# Editing a nanobody against a DUF6894 protein

The target is a DUF6894 domain-containing protein from Methylobacterium oxalidis.

Target sequence: MIHLPGAWLPEDSPASRPMPQFFFHLRTLQGLDADDIGLELADAETAYLCAYEAIPTMSADYVQQAHDPRQFEFEITDKVGRVLFELPFTEALEHRPTGRLLRR

Starting nanobody, numbered sequentially like the target: QVQLVESGGGLVQAGDSLRLSCAASGRTFDLFYMGWFRQAPGKERERVASIFLSSGSTDYADSVKGRFTISRDNAKRTLYLQMNTLKPEDTAVYYCAAYDFALRTYWGQGTQVTVSS

Predicted structure:
């Protein structure tokens, strides 16, 4: 699980400030599958780690459907669409995390 | 892998209350975030209320704070939106949405809420 447990909830006090939003767009061979929900997370490093931790499970489902997830990448953006990270699935699939990705 | 079905919408008068339900089925134990969104004609979809399922942490749009309450029943796998003191500007199609831990997103089909003056 992504560190779970919603552990990436805002670290600030309950009413102190709005949290930045991050969008997890998926680039596949068919184009960009846009994330039109967005998550409020503490910072961009948290968003990157959430995406990194999701890739192994997501990839297993794609392989069962005869897709090659090594062709995919996340495009992680802020709420105005500025690309903050491009995270190829191969980066997570070829370097299995060993718990370090439980950072908060 | 997850299906979301909203219910409970309808036509009510200003000042009335209404409770929306979102029944989740499928691999619902993989969900970590759920929310209610709404879209009025000619406007962009906006978040109304959200909840992180593991922590129970909630957030609300300013326009509904104090009037709407998001809650869930894990045993029934149902998300609720209690809407009190409804106003005509709350008129919209209300959607249930969720993220799973693989960051896949799911949307319901929507339920219409119409608040007349």
């Amino acid at each position: 699980m992504i560190h779970l447990p919603g552990a990436w909830l805002p670290e600030d006090s309950p009413a102190s400030r709005p949290m930045p939003q991050f969008f997890f767009h998926l680039r596949t061979l068919q184009g960009l599958d846009a994330d039109d929900i967005g998550l409020e997370l503490a910072d961009a490093e948290t968003a990157y780690l959430c995406a990194y931790e999701a890739i192994p499970t997501m990839s297993a489902d794609y392989v069962q459907q005869a897709h090659d997830p090594r062709q995919f990448e996340f495009e992680i953006t802020d709420k105005v669409g500025r690309v903050l990270f491009e995270l190829p699935f191969t980066e997570a699939l070829e370097h299995r995390p060993t718990g370090r990705l439980l950072r908060r | 892998q997850v299906q979301l079905v909203e219910s409970g919408g309808g036509l009510v008068q200003a000042g009335d209350s209404l409770r929306l339900s979102c029944a989740a089925s499928g691999r619902t134990f993989d969900l970590f975030y759920m929310g209610w969104f709404r879209q009025a004609p000619g406007k962009e979809r906006e978040r109304v209320a959200s909840i992180f399922l593991s922590s129970g942490s909630t957030d609300y749009a300013d326009s509904v704070k104090g009037r709407f309450t998001i809650s869930r029943d894990n045993a029934k796998r149902t998300l609720y939106l209690q809407m009190n003191t409804l106003k005509p500007e709350d008129t919209a199609v209300y959607y249930c949405a969720a993220y799973d831990f693989a960051l896949r997103t799911y949307w319901g089909q929507g339920t219409q809420v119409t608040v007349s003056s």

All structures and binding changes here are computed predictions, not laboratory measurements.

## 1. F29P

What does F29P do in the binder's CDR1 loop? It is predicted to strengthen binding. F29 only grazes target M1, and proline has no steady partner. Elsewhere, binder F52, A102 and L103 gain contacts with target L39, T57 and C50, respectively, so proline may act indirectly through loop shape. This design becomes the baseline for further edits.

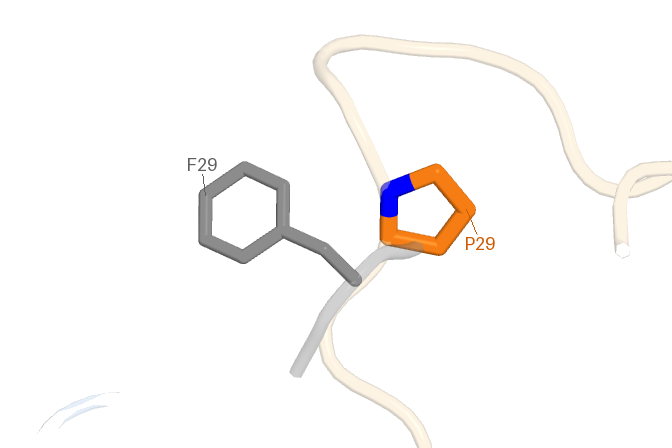
F29P on the new pose, with the old side chain gray and the new orange; target residues, blue in close-ups, are too distant to appear. Dashes in these pictures mark polar contacts in a single prediction; the text follows the consensus of the predictions, so the two can differ.

## 2. Y33D

Can CDR1 take a negative charge through Y33D? Predicted affinity is far lower. Y33 rests against target L39, a nonpolar partner that probably suits aspartate poorly, and the variant cannot be placed reliably.

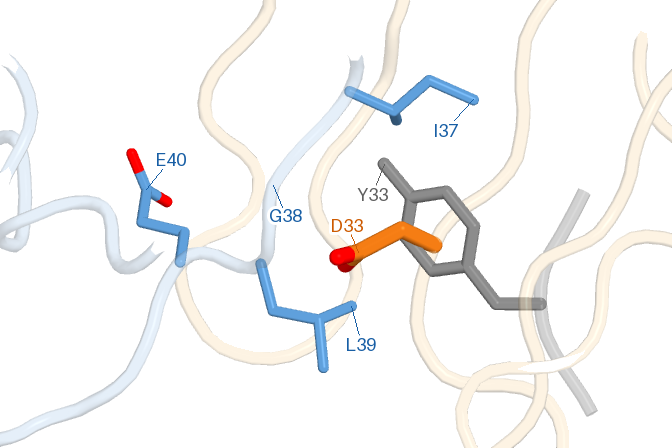
Y33D beside target I37, G38, L39 and E40.

## 3. A102G

How much does one methyl group matter, as in CDR3's A102G? Its removal is expected to hurt badly. Alanine sits against target helix residues T57 and M58, whereas glycine just brushes M58 and the binder shifts. Lost packing and a looser backbone could both contribute.

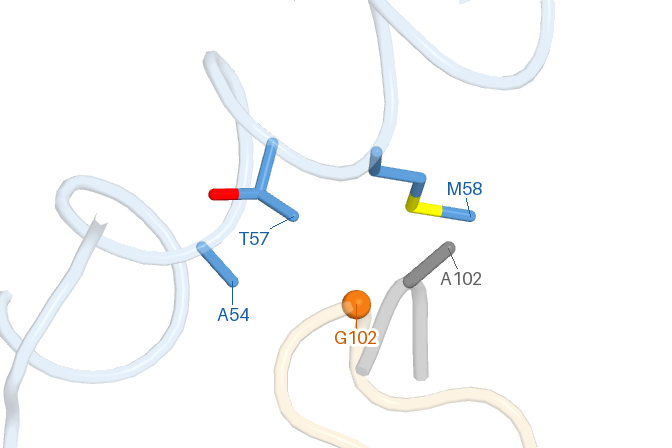
A102G with target A54, T57 and M58.

## 4. Y33R and F101I

What about Y33R with F101I in CDR3? The pair is predicted to weaken binding greatly, and no trustworthy pose emerges. F101 only skims target A54, so disturbing Y33's contact with target L39 seems the likelier cause, though the edits are not separated.

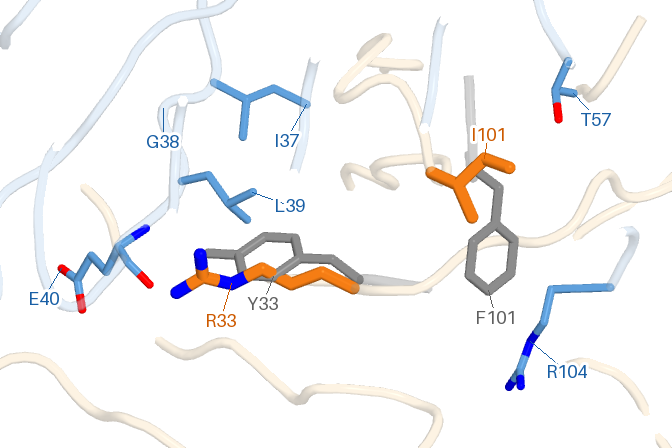
Y33R and F101I overlaid on the baseline pose, near target L39, E40, T57 and R104.

## 5. S54E and Y99L

How does CDR2's S54E fare alongside CDR3's Y99L? Predicted affinity falls steeply, leaving the pose uncertain. S54 has no steady partner, but Y99 lies along target D35, I37, G38 and L39, hydrogen bonding to D35 and the G38 backbone. Leucine's side chain cannot make those bonds, which may explain the loss.

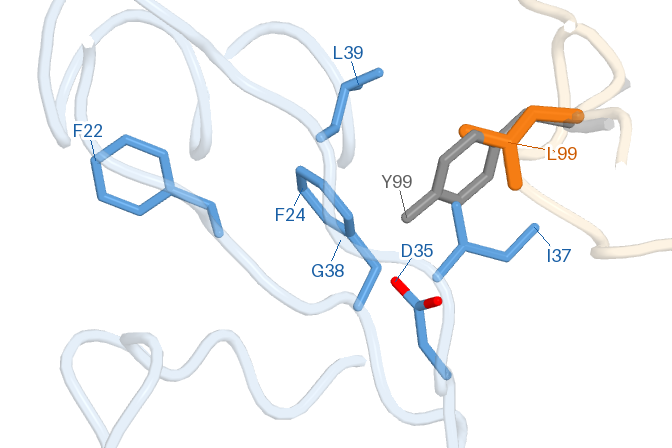
Y99L overlaid on the baseline pose, near target D35, I37, G38 and L39.

## 6. Y99L and A102Y

And if Y99L comes with A102Y? This step is expected to hurt severely. The binder adopts a different pose: L99 meets target L39 and C50, while Y102 touches target M58 and hydrogen bonds to D61. These contacts apparently cannot replace Y99's network.

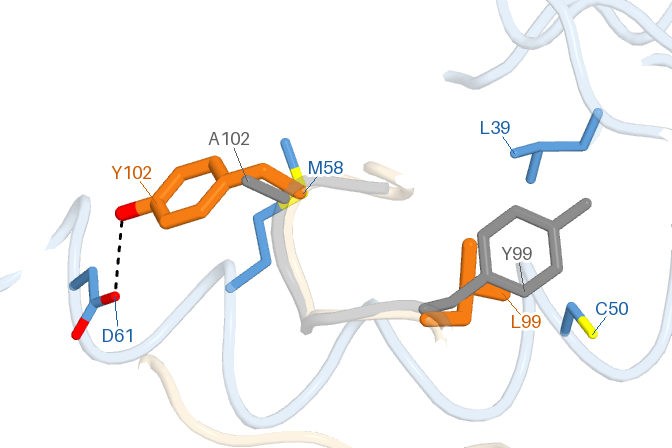
Y99L and A102Y on the new pose, with target L39, C50, M58 and D61.

## 7. A102G and T105H

What happens when A102G is joined by T105H, also in CDR3? Predicted affinity is lower. G102 makes only glancing contacts. T105 touches target I37; histidine keeps that contact, adds target D35, and hydrogen bonds to target D33 and the A34 backbone. The loss is smaller than with A102G alone, suggesting partial compensation.

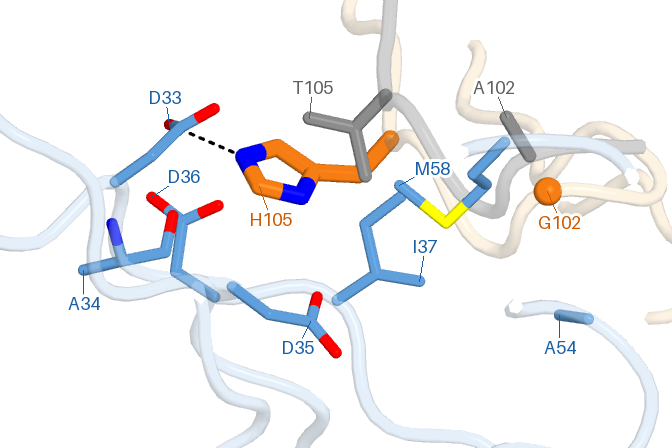
A102G and T105H with target D33, A34, D35, I37 and M58.

## 8. F52W and S54D

How does CDR2 respond to F52W and S54D? Together they are predicted to strengthen binding. F52 reaches only target L39, while the larger tryptophan also reaches L41, L102 and R104. D54 gains a contact with target R103, plausibly favored by their opposite charges.

Binder S55 now hydrogen bonds to the target's R104 backbone and binder F32 meets target L102, although binder L103 loses target C50. The pair seems to secure the target's C-terminal tail, and both edits join F29P in the baseline.

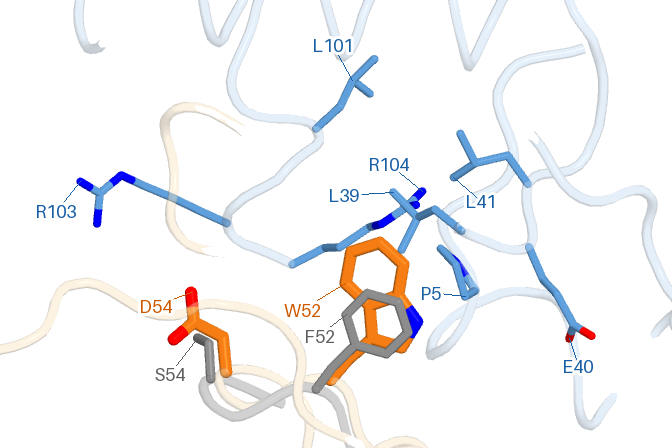
F52W and S54D with target L39, L41, R103 and R104.

## 9. D54W and L103Y

Is there room for D54W in CDR2 and L103Y in CDR3? Predicted affinity is much lower, with no dependable pose. D54 adjoins target R103, and binder L103 nestles among target F24, A51, A54, F74 and L102. Tyrosine may fit that pocket poorly, but either edit could be responsible.

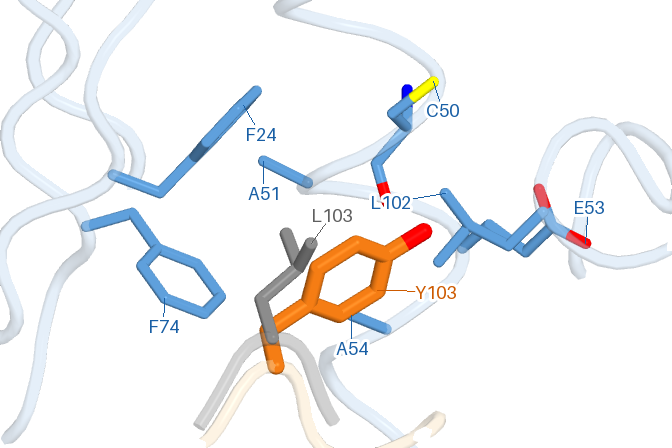
L103Y overlaid on the baseline pose, near target F24, A51, A54 and F74.

## 10. S57G and L103D

What follows from CDR2's S57G plus L103D? They are expected to hurt greatly, and the binder's placement is unresolved. S57 has no lasting contact, so the likelier cost is putting a charge into L103's nonpolar pocket.

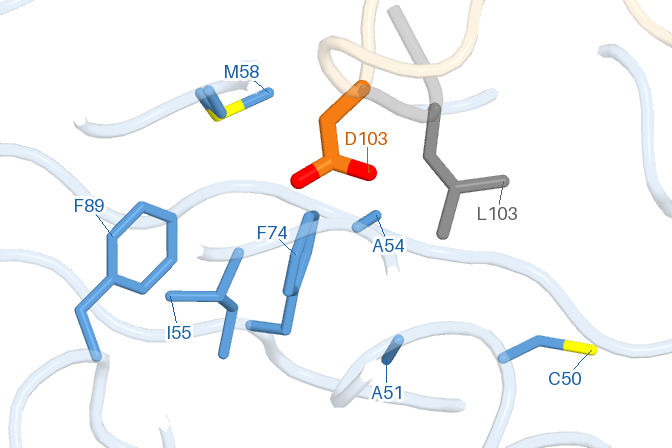
L103D overlaid on the baseline pose, near target A51, A54, M58 and F74.

## 11. S57I and Y99F

Do S57I and Y99F make a difference? They are predicted to weaken binding sharply, without a reliable pose. Phenylalanine keeps Y99's ring but lacks the hydroxyl for hydrogen bonding to the target loop. That may matter, although added bulk at the previously unengaged position 57 could too.

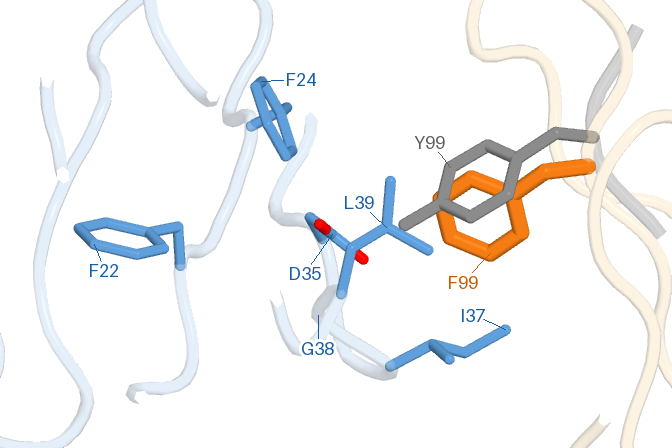
Y99F with target D35, I37, G38 and L39.

## 12. Y99H

Can another polar ring serve, through Y99H alone? Predicted affinity is far lower. Histidine keeps the hydrogen bond to target D35 and contacts with I37 and L39, but loses G38. The pose shifts, and binder F32, W52 and D54 each lose a tail contact. Tyrosine's reach may help position the whole binder.

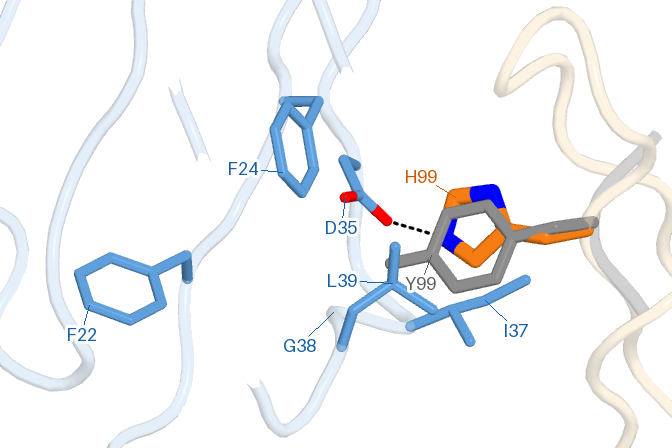
Y99H beside target D35, I37, G38 and L39.

## 13. A98H and F101T

Where do A98H and F101T in CDR3 lead? They are expected to hurt. Position 98 grazes target I37 either way. F101 lies against target L102 and R103, whereas threonine meets target M1. The tail contacts lost in step 12 disappear again, which may account for the decline.

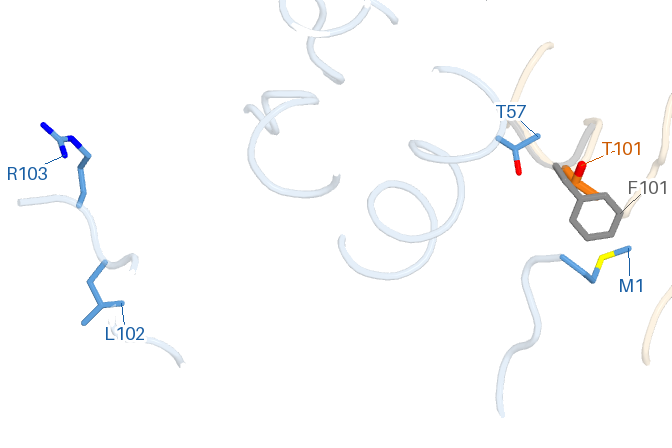
F101T with target M1, T57, L102 and R103.

## 14. D59S and Y106H

What comes of CDR2's D59S with CDR3's Y106H? The combination is predicted to weaken binding. Serine removes a negative charge near target E40, and position 106 stays marginal at target I37. However, binder F32 and W52 pick up target W8, and W52 also L9, while the same tail contacts vanish. That exchange may outweigh any relief from repulsion.

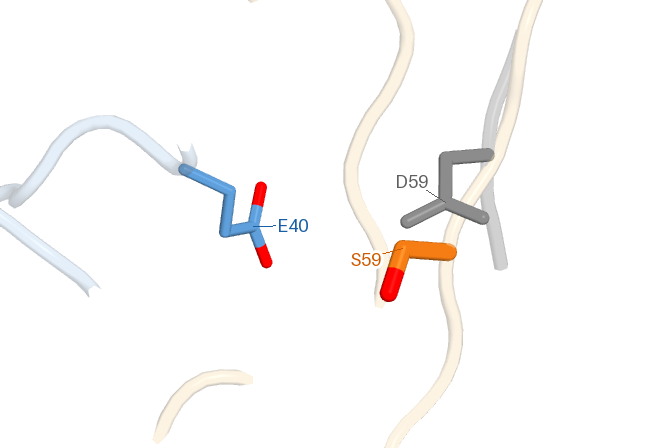
D59S beside target E40.

## 15. S57T

Does S57T matter on its own? Predicted affinity is essentially unchanged. Neither side chain steadily engages the target, and the baseline keeps serine.

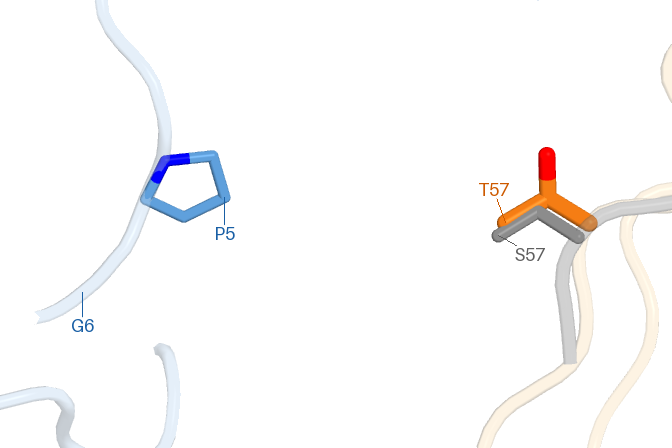
S57T with target P5 and G6.

## 16. Y33I

Would a nonpolar replacement, Y33I, suit CDR1? It is expected to hurt badly, and no credible pose results. Isoleucine is chemically compatible with Y33's partner, target L39, so tyrosine's shape or reach probably matters as well.

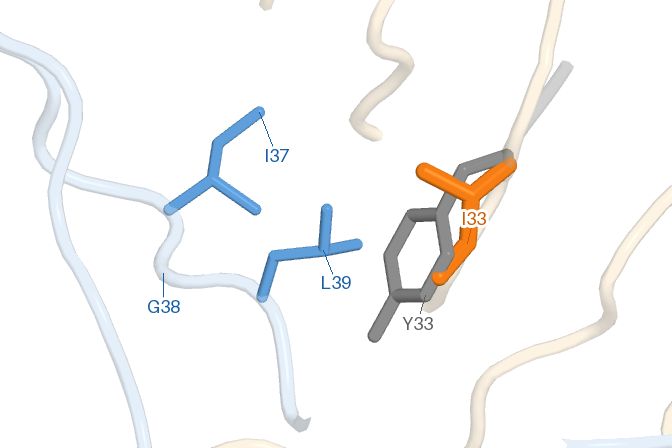
Y33I overlaid on the baseline pose, near target I37, G38 and L39.

## 17. Y33E and L103I

How about Y33E with L103I? Predicted affinity drops greatly, and the pose is uncertain. Glutamate replaces the ring beside target L39, while isoleucine alters the branching in L103's pocket. Every other Y33 replacement also accompanies a large loss, so this says little about L103I itself.

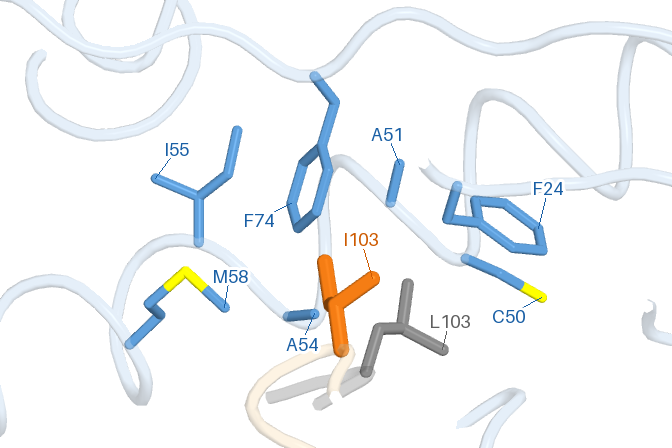
L103I overlaid on the baseline pose, near target F24, A51, A54 and F74.

## 18. W52E and S55Y

What do W52E and S55Y do to CDR2? They are predicted to weaken binding. W52's broad packing and S55's bonds to the target's R104 backbone disappear, with neither replacement finding a steady partner. The binder shifts, and its Y33 gains target I37, apparently too little to offset the lost tail contacts.

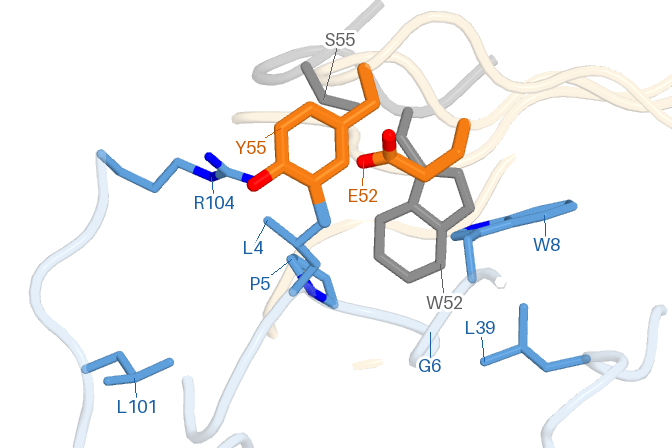
W52E and S55Y with target W8, L39, L101 and R104.

## 19. R104L

Can CDR3 trade charge for a nonpolar side chain through R104L? Predicted affinity is much lower. Binder R104 forms a salt bridge with target D61 and leans against M58. Leucine loses the bridge and scarcely reaches M58, while binder A102 loses target T57. Both charge and length probably help hold this helix.

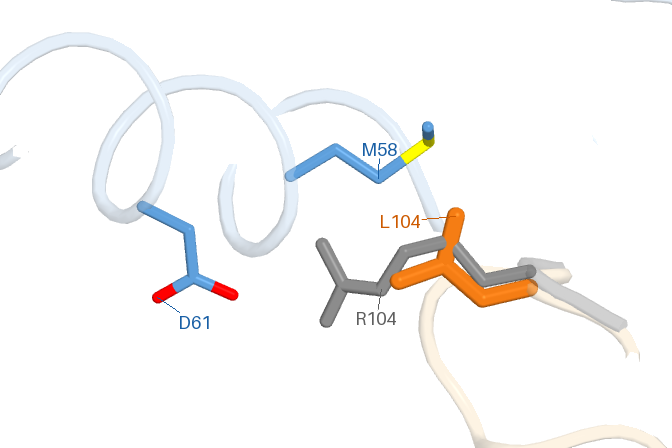
R104L with target M58 and D61.

## What this target wants

The best design carries F29P, F52W and S54D, and its predicted affinity is far higher than the starting nanobody's, with a confidently modelled interface.

Final sequence: QVQLVESGGGLVQAGDSLRLSCAASGRTPDLFYMGWFRQAPGKERERVASIWLDSGSTDYADSVKGRFTISRDNAKRTLYLQMNTLKPEDTAVYYCAAYDFALRTYWGQGTQVTVSS

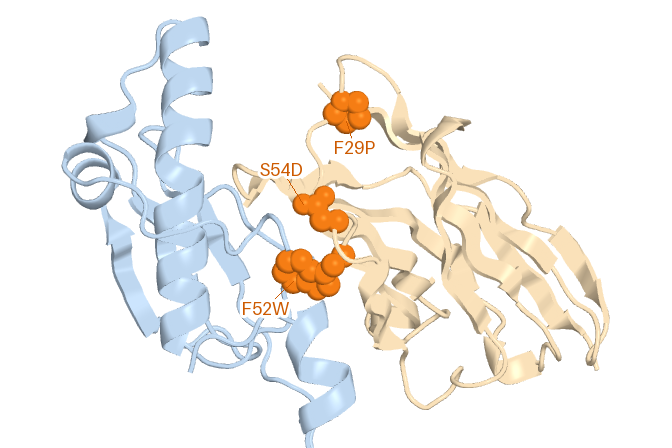
The final complex, with the target pale blue, the binder pale orange, and F29P, F52W and S54D as orange spheres.

Along the target's D35–E40 loop, the predictions favor tyrosines at binder positions 33 and 99, supported by framework F37 and W107 and salt bridges from R45 and R47. Against the target's helical surface, they favor the binder's small A102, nonpolar L103 and long, positive R104, although L103 is only ever edited in combination.

At the target's tail, they favor binder W52 paired with D54, alongside F32, S55 and F101. Proline at binder position 29 appears to help indirectly, and position 57 tolerates threonine.

The predictions discourage replacing either tyrosine, shrinking A102, removing the salt bridge to target D61, or giving up tail contacts. More tentatively, they disfavor charge or extra bulk in L103's pocket.